A phenylalanine on one of the target's helices lay at the centre of this binding site, with methionines and charged residues to one side and a tyrosine-bearing loop to the other. The target was subunit H of the vacuolar proton pump from Citrus, or possibly one domain of it, and the starting design was a minibinder of 76 residues.

Target sequence: MHKDPLFWRDNITNFEENDFQILRVLLTILDTSSDPRALAVACFDLSQFIQYHPAGRVIVTDLKAKERVMKLMNHENTEVTKSALLCIQRLFLGAKYTSFLQA

Starting binder: SEEEAEREIRLLRRLERLLLDLMQENKDAGIEAIREEYGGRDSEEVRREVRELREEFEPAENETREFFREMIRESQ

The two are predicted to dock like this:
């Protein structure tokens, strides 16, 4: 889980490589993993990409992130639900208006 | 099955309500932040900024309702 804002600012362009390969891996984790820790990290990393990339919400929406993340909003593990709720709010509101939320 | 579809629709409606409620909490927090920035005064600048914030939330709320409407339609 990459919580450091400097990591995201320093590495955001790396996420664009190979047709957003890193994002597609995160989405594959959401589709296929039964590990709550992996699910929570994937949701959180997607939410951070939305925060730090100027077109982040559009990019991850085009990759169908809303459909995957919304299914995790009611997950039994609280770390998964916390990360999914942050991510889904950023997908619908964008990063600007979700800065009022405290993790 | 018909029972599976009914359960999914109930879940989707609960998730829609949860997300819209969280958006409302964000909107209320944003309005409060604007009012604190201006020292609690009710001025034209405060009213304008609150109006602009509400207008930016409205499309997101509408998109949310439309997304869940489509998901429910696909479950039927």
């Amino acid at each position: 889980m990459h919580k450091d804002p400097l990591f995201w600012r320093d590495n955001i362009t790396n996420f664009e490589e190979n047709d957003f390969q890193i994002l597609r891996v995160l989405l594959t984790i959401l589709d296929t993993s039964s590990d709550p820790r992996a699910l929570a990290v994937a949701c959180f990393d997607l939410s951070q990409f939305i925060q730090y990339h100027p077109a982040g919400r559009v990019i991850v929406t085009d990759l169908k992130a809303k459909e995957r993340v919304m299914k995790l909003m009611n997950h039994e593990n609280t770390e998964v639900t916390k990360s999914a709720l942050l991510c889904i709010q950023r997908l619908f509101l964008g990063a600007k208006y979700t800065s009022f939320l405290q993790a | 099955s018909e029972e599976e579809a009914e359960r999914e629709i109930r879940l989707l409606r609960r998730l829609e309500r949860l997300l819209l409620d969280l958006m409302q909490e964000n909107k209320d927090a944003g309005i409060e932040a604007i009012r604190e920035e201006y020292g609690g005064r009710d001025s034209e600048e405060v009213r304008r900024e609150v109006r602009e914030l509400r207008e930016e939330f409205e499309p997101a709320e509408n998109e949310t309702r439309e997304f869940f409407r489509e998901m429910i339609r696909e479950s039927q």

All structures and effects described here were computed rather than measured. In the starting model, two binder helices lay against the target. Leu19 and Met23 from the first, and Glu63, Thr64 and Phe67 from the second, surrounded that central phenylalanine, the target's Phe92. Each step was made on the baseline, meaning the best design up to that point, and was compared with it.

## Step 1: A29R

With A29R, the binder was predicted to bind the target far better. Ala29, on the first helix, had only grazed the target's Phe100, whereas the arginine reached Gln102 in the same stretch of the target. The binder's Asn26 also gained a contact with Phe100 and a hydrogen bond to the backbone of Gln102, although its Met23 lost contact with the target's Leu93. A long side chain with a polar tip probably suited this loop, which the short alanine could hardly reach. A29R entered the baseline.

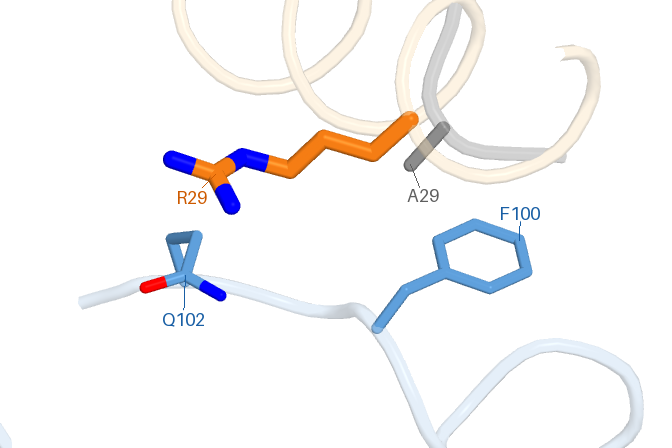
The A29R replacement beside target Phe100 and Gln102, with the old side chain in gray, the new one in orange and target residues in blue. In every panel, a dashed line is a polar contact in that particular model; some don't hold up in repeat predictions, and the text doesn't count them.

## Step 2: E63D

E63D was expected to leave the complex about as strong as before. Glu63, on the second helix, had formed a salt bridge with the target's Arg57 and rested against Phe92. The shorter aspartate lost the bridge and only brushed the ring, while the binder's Leu15 and Leu18 picked up contacts with the target's Asn74 and Met73. The bridge itself therefore seemed dispensable, at least with a negative charge still in place. The baseline kept Glu63.

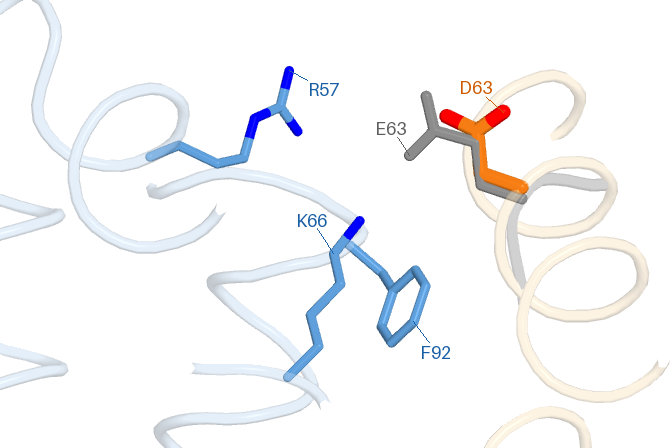
E63D with target Arg57, Lys66 and Phe92.

## Step 3: E63K

The computed effect of E63K was strongly unfavorable. The variant could not be placed reliably on the target, so there were no new contacts to interpret. Lysine brought a positive charge close to the target's Arg57 and Lys66, and repulsion was a plausible cause. The replacement was dropped.

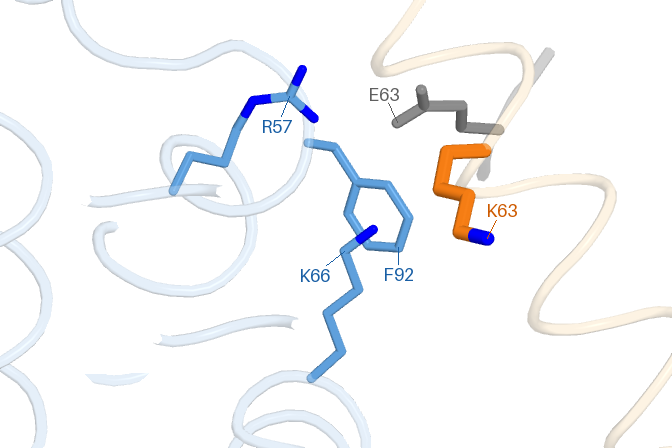
E63K laid onto the earlier design's pose, with target Arg57, Lys66 and Phe92.

## Step 4: E63Y

Against the target, the E63Y variant was predicted to perform far worse than the baseline. Its binding arrangement was also uncertain. Tyrosine removed the charge and added a bulky ring beside the target's Phe92. Together, the variants at position 63 suggested that this basic edge of the site accepted an acid of either length, but neither a base nor a large neutral ring. Glu63 stayed.

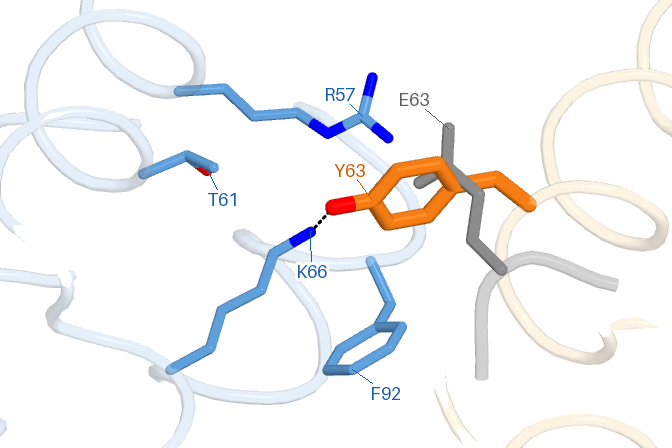
E63Y with target Arg57, Thr61, Lys66 and Phe92.

## Step 5: A33M, E55Q and T64I

Introducing A33M, E55Q and T64I together increased the binder's predicted affinity. Ala33 had made no lasting contact, but the methionine reached the target's Phe100. Position 55 stayed clear of the target with either residue. Ile64 sat against the target's Phe92 as threonine had, with a wholly nonpolar side chain in place of one carrying a hydroxyl.

Elsewhere, the binder's Arg29 gained a hydrogen bond to the backbone of Phe100, its Leu15 reached Asn74, and its Met23 exchanged contact with Phe92 for contact with Leu93. Better hydrophobic coverage of the target's phenylalanines may have helped, but no single replacement could be credited. All three were carried forward.

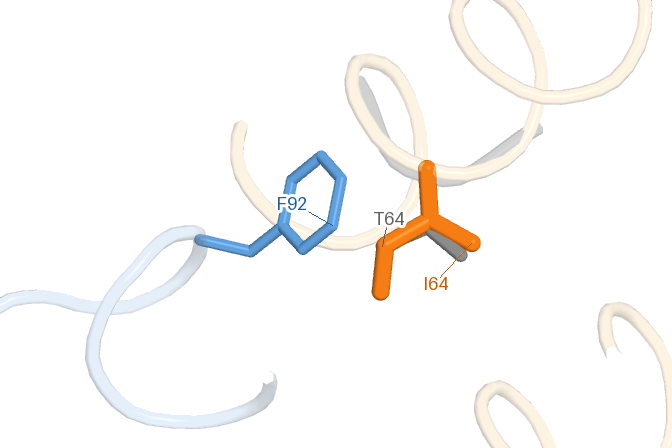
T64I with target Phe92.

## Step 6: F67L

After F67L, the complex was expected to form much less readily. The binder's Phe67 had spanned the target's Lys66, Glu67, Met70 and Phe92, and leucine retained only the last two. On the first helix, Leu12, Leu18 and Leu19 also lost contacts, including that of Leu19 with Phe92, though Leu22 gained one with the target's Ala103. The broad aromatic ring apparently filled a space that leucine could not, and may have steadied both helices. Phe67 was retained.

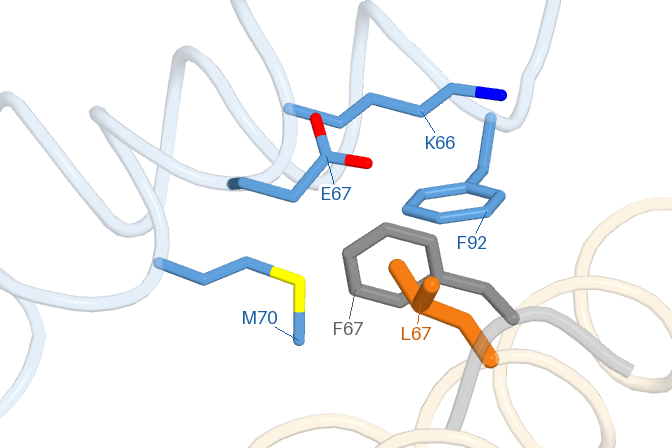
F67L with target Lys66, Glu67, Met70 and Phe92.

## Step 7: A60S

With A60S, the binder was predicted to bind less well. Ala60 had nestled against the target's Phe92 and Leu93. Serine traded that packing for a hydrogen bond to the backbone of Phe92, and several contacts along the first helix disappeared, including the bond from Asn26 to the backbone of the target's Gln102. The new hydrogen bond probably did not repay the cost of putting a hydroxyl in a snug, nonpolar spot. The baseline kept alanine.

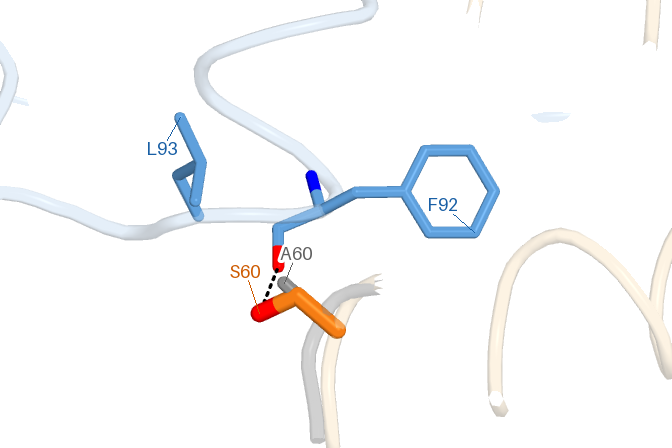
A60S with target Phe92 and Leu93.

## Step 8: N26G

N26G was expected to weaken the complex greatly. The binder's Asn26 had hydrogen-bonded to the target's Gln89 and to the backbone of Gln102, while lying against Leu101. Glycine made only glancing contact with Phe100 and Leu101, and the distant salt bridge between the binder's Glu63 and the target's Arg57 was lost too. The amide seemed to tie a target helix and loop to the binder, although glycine could also have loosened the binder's own helix. Asn26 stayed.

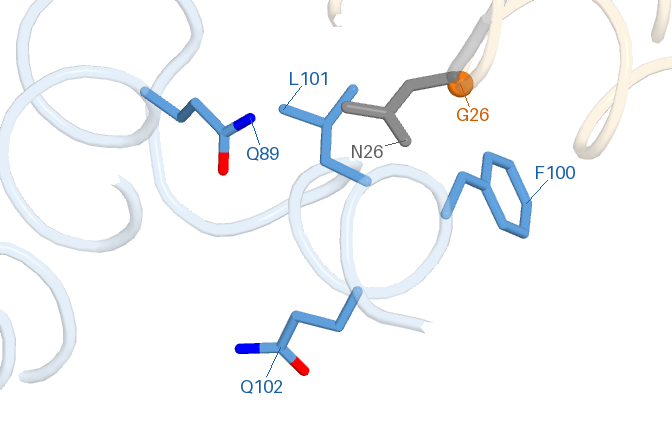
N26G with target Gln89, Phe100, Leu101 and Gln102.

## Step 9: M23F

The modelled effect of M23F was unfavorable. Met23 had touched the target's Gln89 and Leu93, and phenylalanine kept both while adding Phe92. The contacts alone did not explain the decline, though a rigid ring may have fitted less comfortably than flexible methionine. The replacement was not kept.

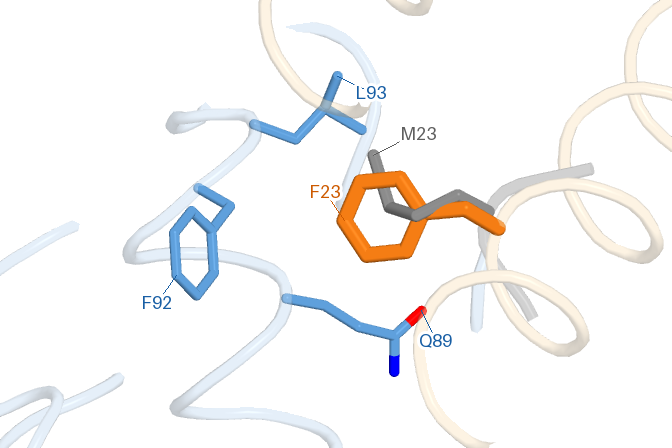
M23F with target Gln89, Phe92 and Leu93.

## Step 10: L22T

In the predictions, the L22T variant performed on par with the baseline. Threonine met the same target residues as leucine had, Leu85 and Gln89. The binder's Leu15 gained a contact with Met70, and its Leu18 lost one with Leu85. Position 22 thus appeared to tolerate a smaller, more polar residue, perhaps because its partners were themselves partly polar. Leu22 remained in the baseline.

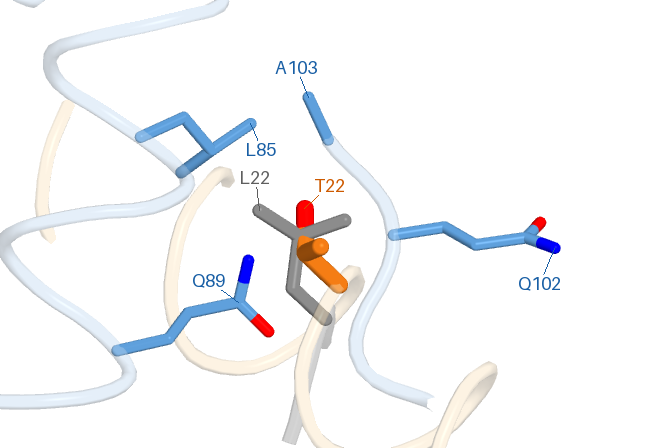
L22T with target Leu85, Gln89, Gln102 and Ala103.

## Step 11: L15N, L53G and F57R

Introducing L15N, L53G and F57R together sharply decreased the predicted affinity. No dependable binding arrangement emerged. In the baseline, Leu15 had touched the target's Met73 and Asn74, Leu53 had touched Tyr97, and Phe57 had lain against Leu93, Tyr97 and Phe100. The replacements stripped hydrophobic surface from both ends of the interface, put a glycine in a helix and set a charge against an aromatic patch. Their separate shares could not be told apart, and none was kept.

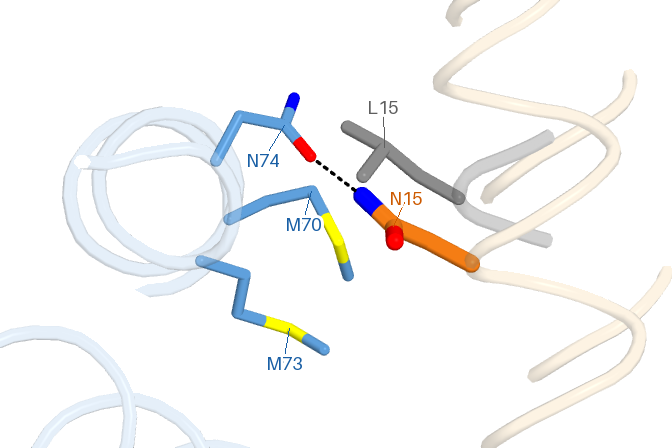
L15N with target Met70, Met73 and Asn74.

## Step 12: M23Q

After M23Q, the complex was expected to form less readily. Where methionine had rested against the target's Gln89 and Leu93, glutamine only skimmed these residues and Leu101. The binder's Leu18 also lost contact with Leu85. Glutamine is similar in length but polar, so this result and M23F together suggested a need for a side chain that was both nonpolar and flexible. Met23 stayed.

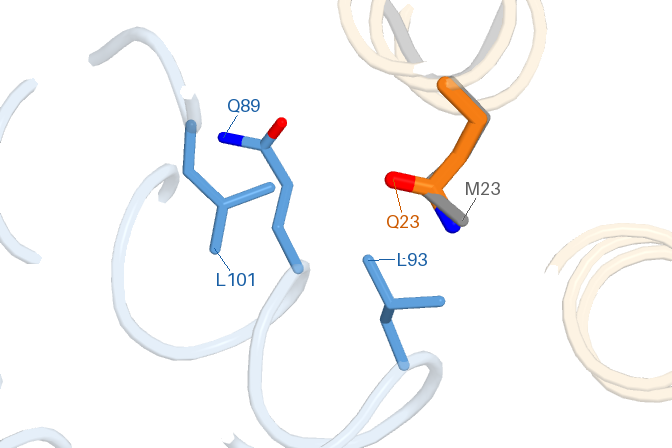
M23Q with target Gln89, Leu93 and Leu101.

## Step 13: L15K

With L15K, the binder was predicted to bind about equally well. Lysine preserved leucine's contacts with the target's Met73 and Asn74 and added Met70. Its long hydrocarbon stem could plausibly stand in for leucine while the charged tip remained in solvent. The baseline kept Leu15.

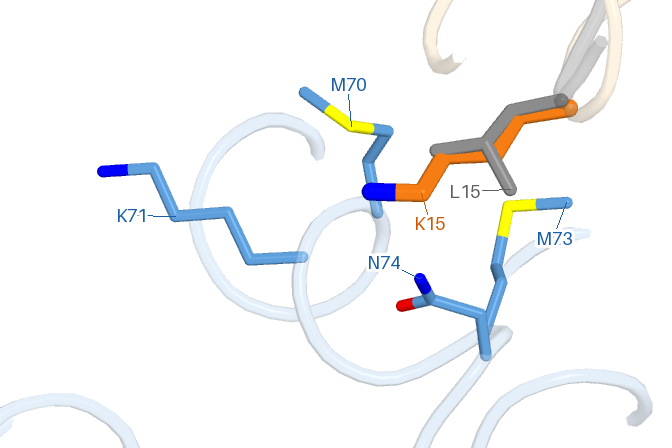
L15K with target Met70, Lys71, Met73 and Asn74.

## Step 14: I64L

I64L was expected to weaken the complex substantially. Leucine still touched the target's Phe92, but contacts along the binder's first helix were rearranged. Leu12, Leu15 and Leu18 lost Met70, Asn74 and Leu85 respectively, while Leu19 gained Met70 and Met23 gained Phe92. Since leucine and isoleucine are the same size, shape was the likely cause. Isoleucine, like the original threonine, branches next to the backbone, and branching farther out may have shifted how the helices sat. Ile64 was retained.

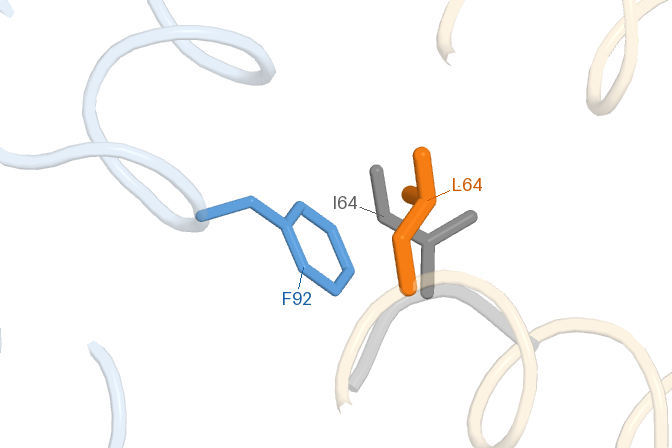
I64L with target Phe92.

## Step 15: I64Y

The computed effect of I64Y was strongly unfavorable. Isoleucine had fitted against the target's Phe92, but the tyrosine variant yielded no trustworthy model of the complex. A site that seemed sensitive even to leucine's shape probably had no room for a large ring. The baseline was unchanged.

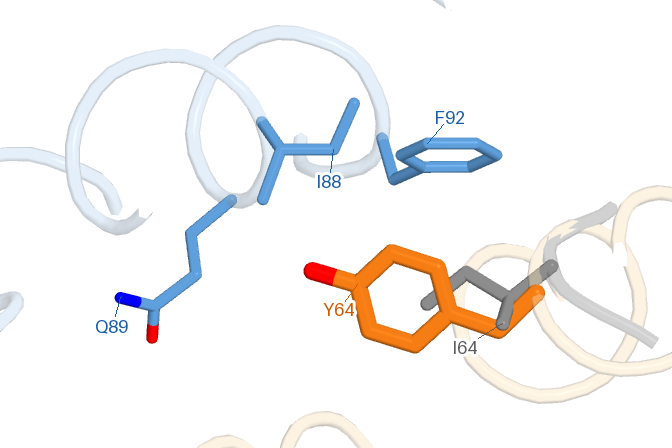
I64Y with target Ile88, Gln89 and Phe92.

## Step 16: L53A

Against the target, the L53A variant was predicted to perform better than the baseline. Leu53 had touched only the target's Tyr97. Alanine kept that contact, added Phe100 and formed a hydrogen bond to Tyr97 through its own backbone. The binder's Glu56 gained a salt bridge with Lys96, its Ile34 reached Phe100 and its Leu22 reached Ala103, while Met23 lost Leu93. The smaller side chain probably let the target's loop settle closer. Glycine here had been tried only alongside other replacements, so it set no clear lower limit on size. L53A was carried forward.

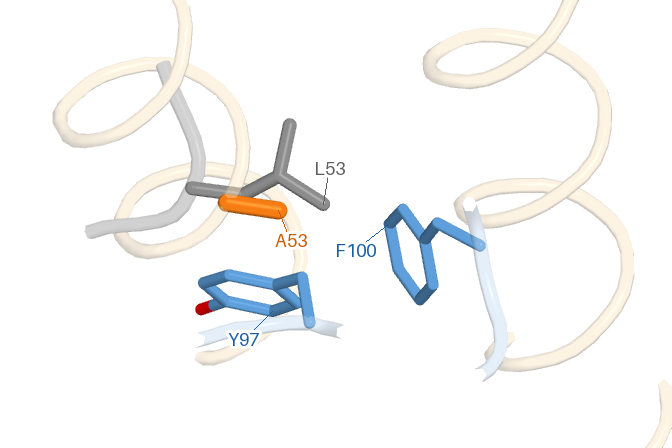
L53A with target Tyr97 and Phe100.

## The final design

The best design overall carried A29R, A33M, L53A, E55Q and T64I. It was predicted to bind far better than the starting design, and its interface was modelled with confidence.

Final binder: SEEEAEREIRLLRRLERLLLDLMQENKDRGIEMIREEYGGRDSEEVRREVREARQEFEPAENEIREFFREMIRESQ

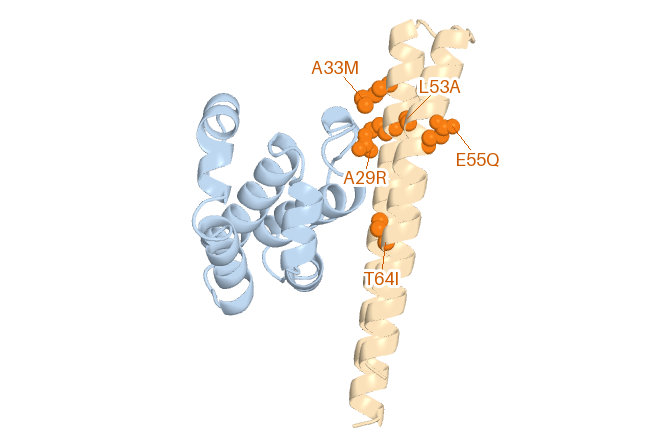
The whole final complex, with the target in pale blue, the binder in pale orange and the side chains that differ from the start as orange spheres.

## What the predictions favored

Around the target's Phe92, the predictions favored a closely fitted nonpolar surface: an aromatic ring at binder position 67, isoleucine at 64 and alanine at 60, with flexible methionine nearby at 23. Leucine at 67, leucine or tyrosine at 64, serine at 60, and phenylalanine or glutamine at 23 were all replacements to avoid. Near the target's Arg57 and Lys66, binder position 63 was best kept acidic, and lysine and tyrosine were strongly disfavored.

Along the target's stretch from Lys96 to Ala103, the predictions favored a hydrogen-bonding asparagine at binder position 26 over glycine, a long arginine at 29 and a small alanine at 53. The binder's Met33 and Phe57 covered the aromatic residues there, though neither was tested alone. Binder positions 15 and 22 appeared more forgiving, accepting lysine and threonine respectively. Overall, the predictions rewarded close shape matching around Phe92 and a closer hold on the target's loop, while an added contact or hydrogen bond was no guarantee of improvement.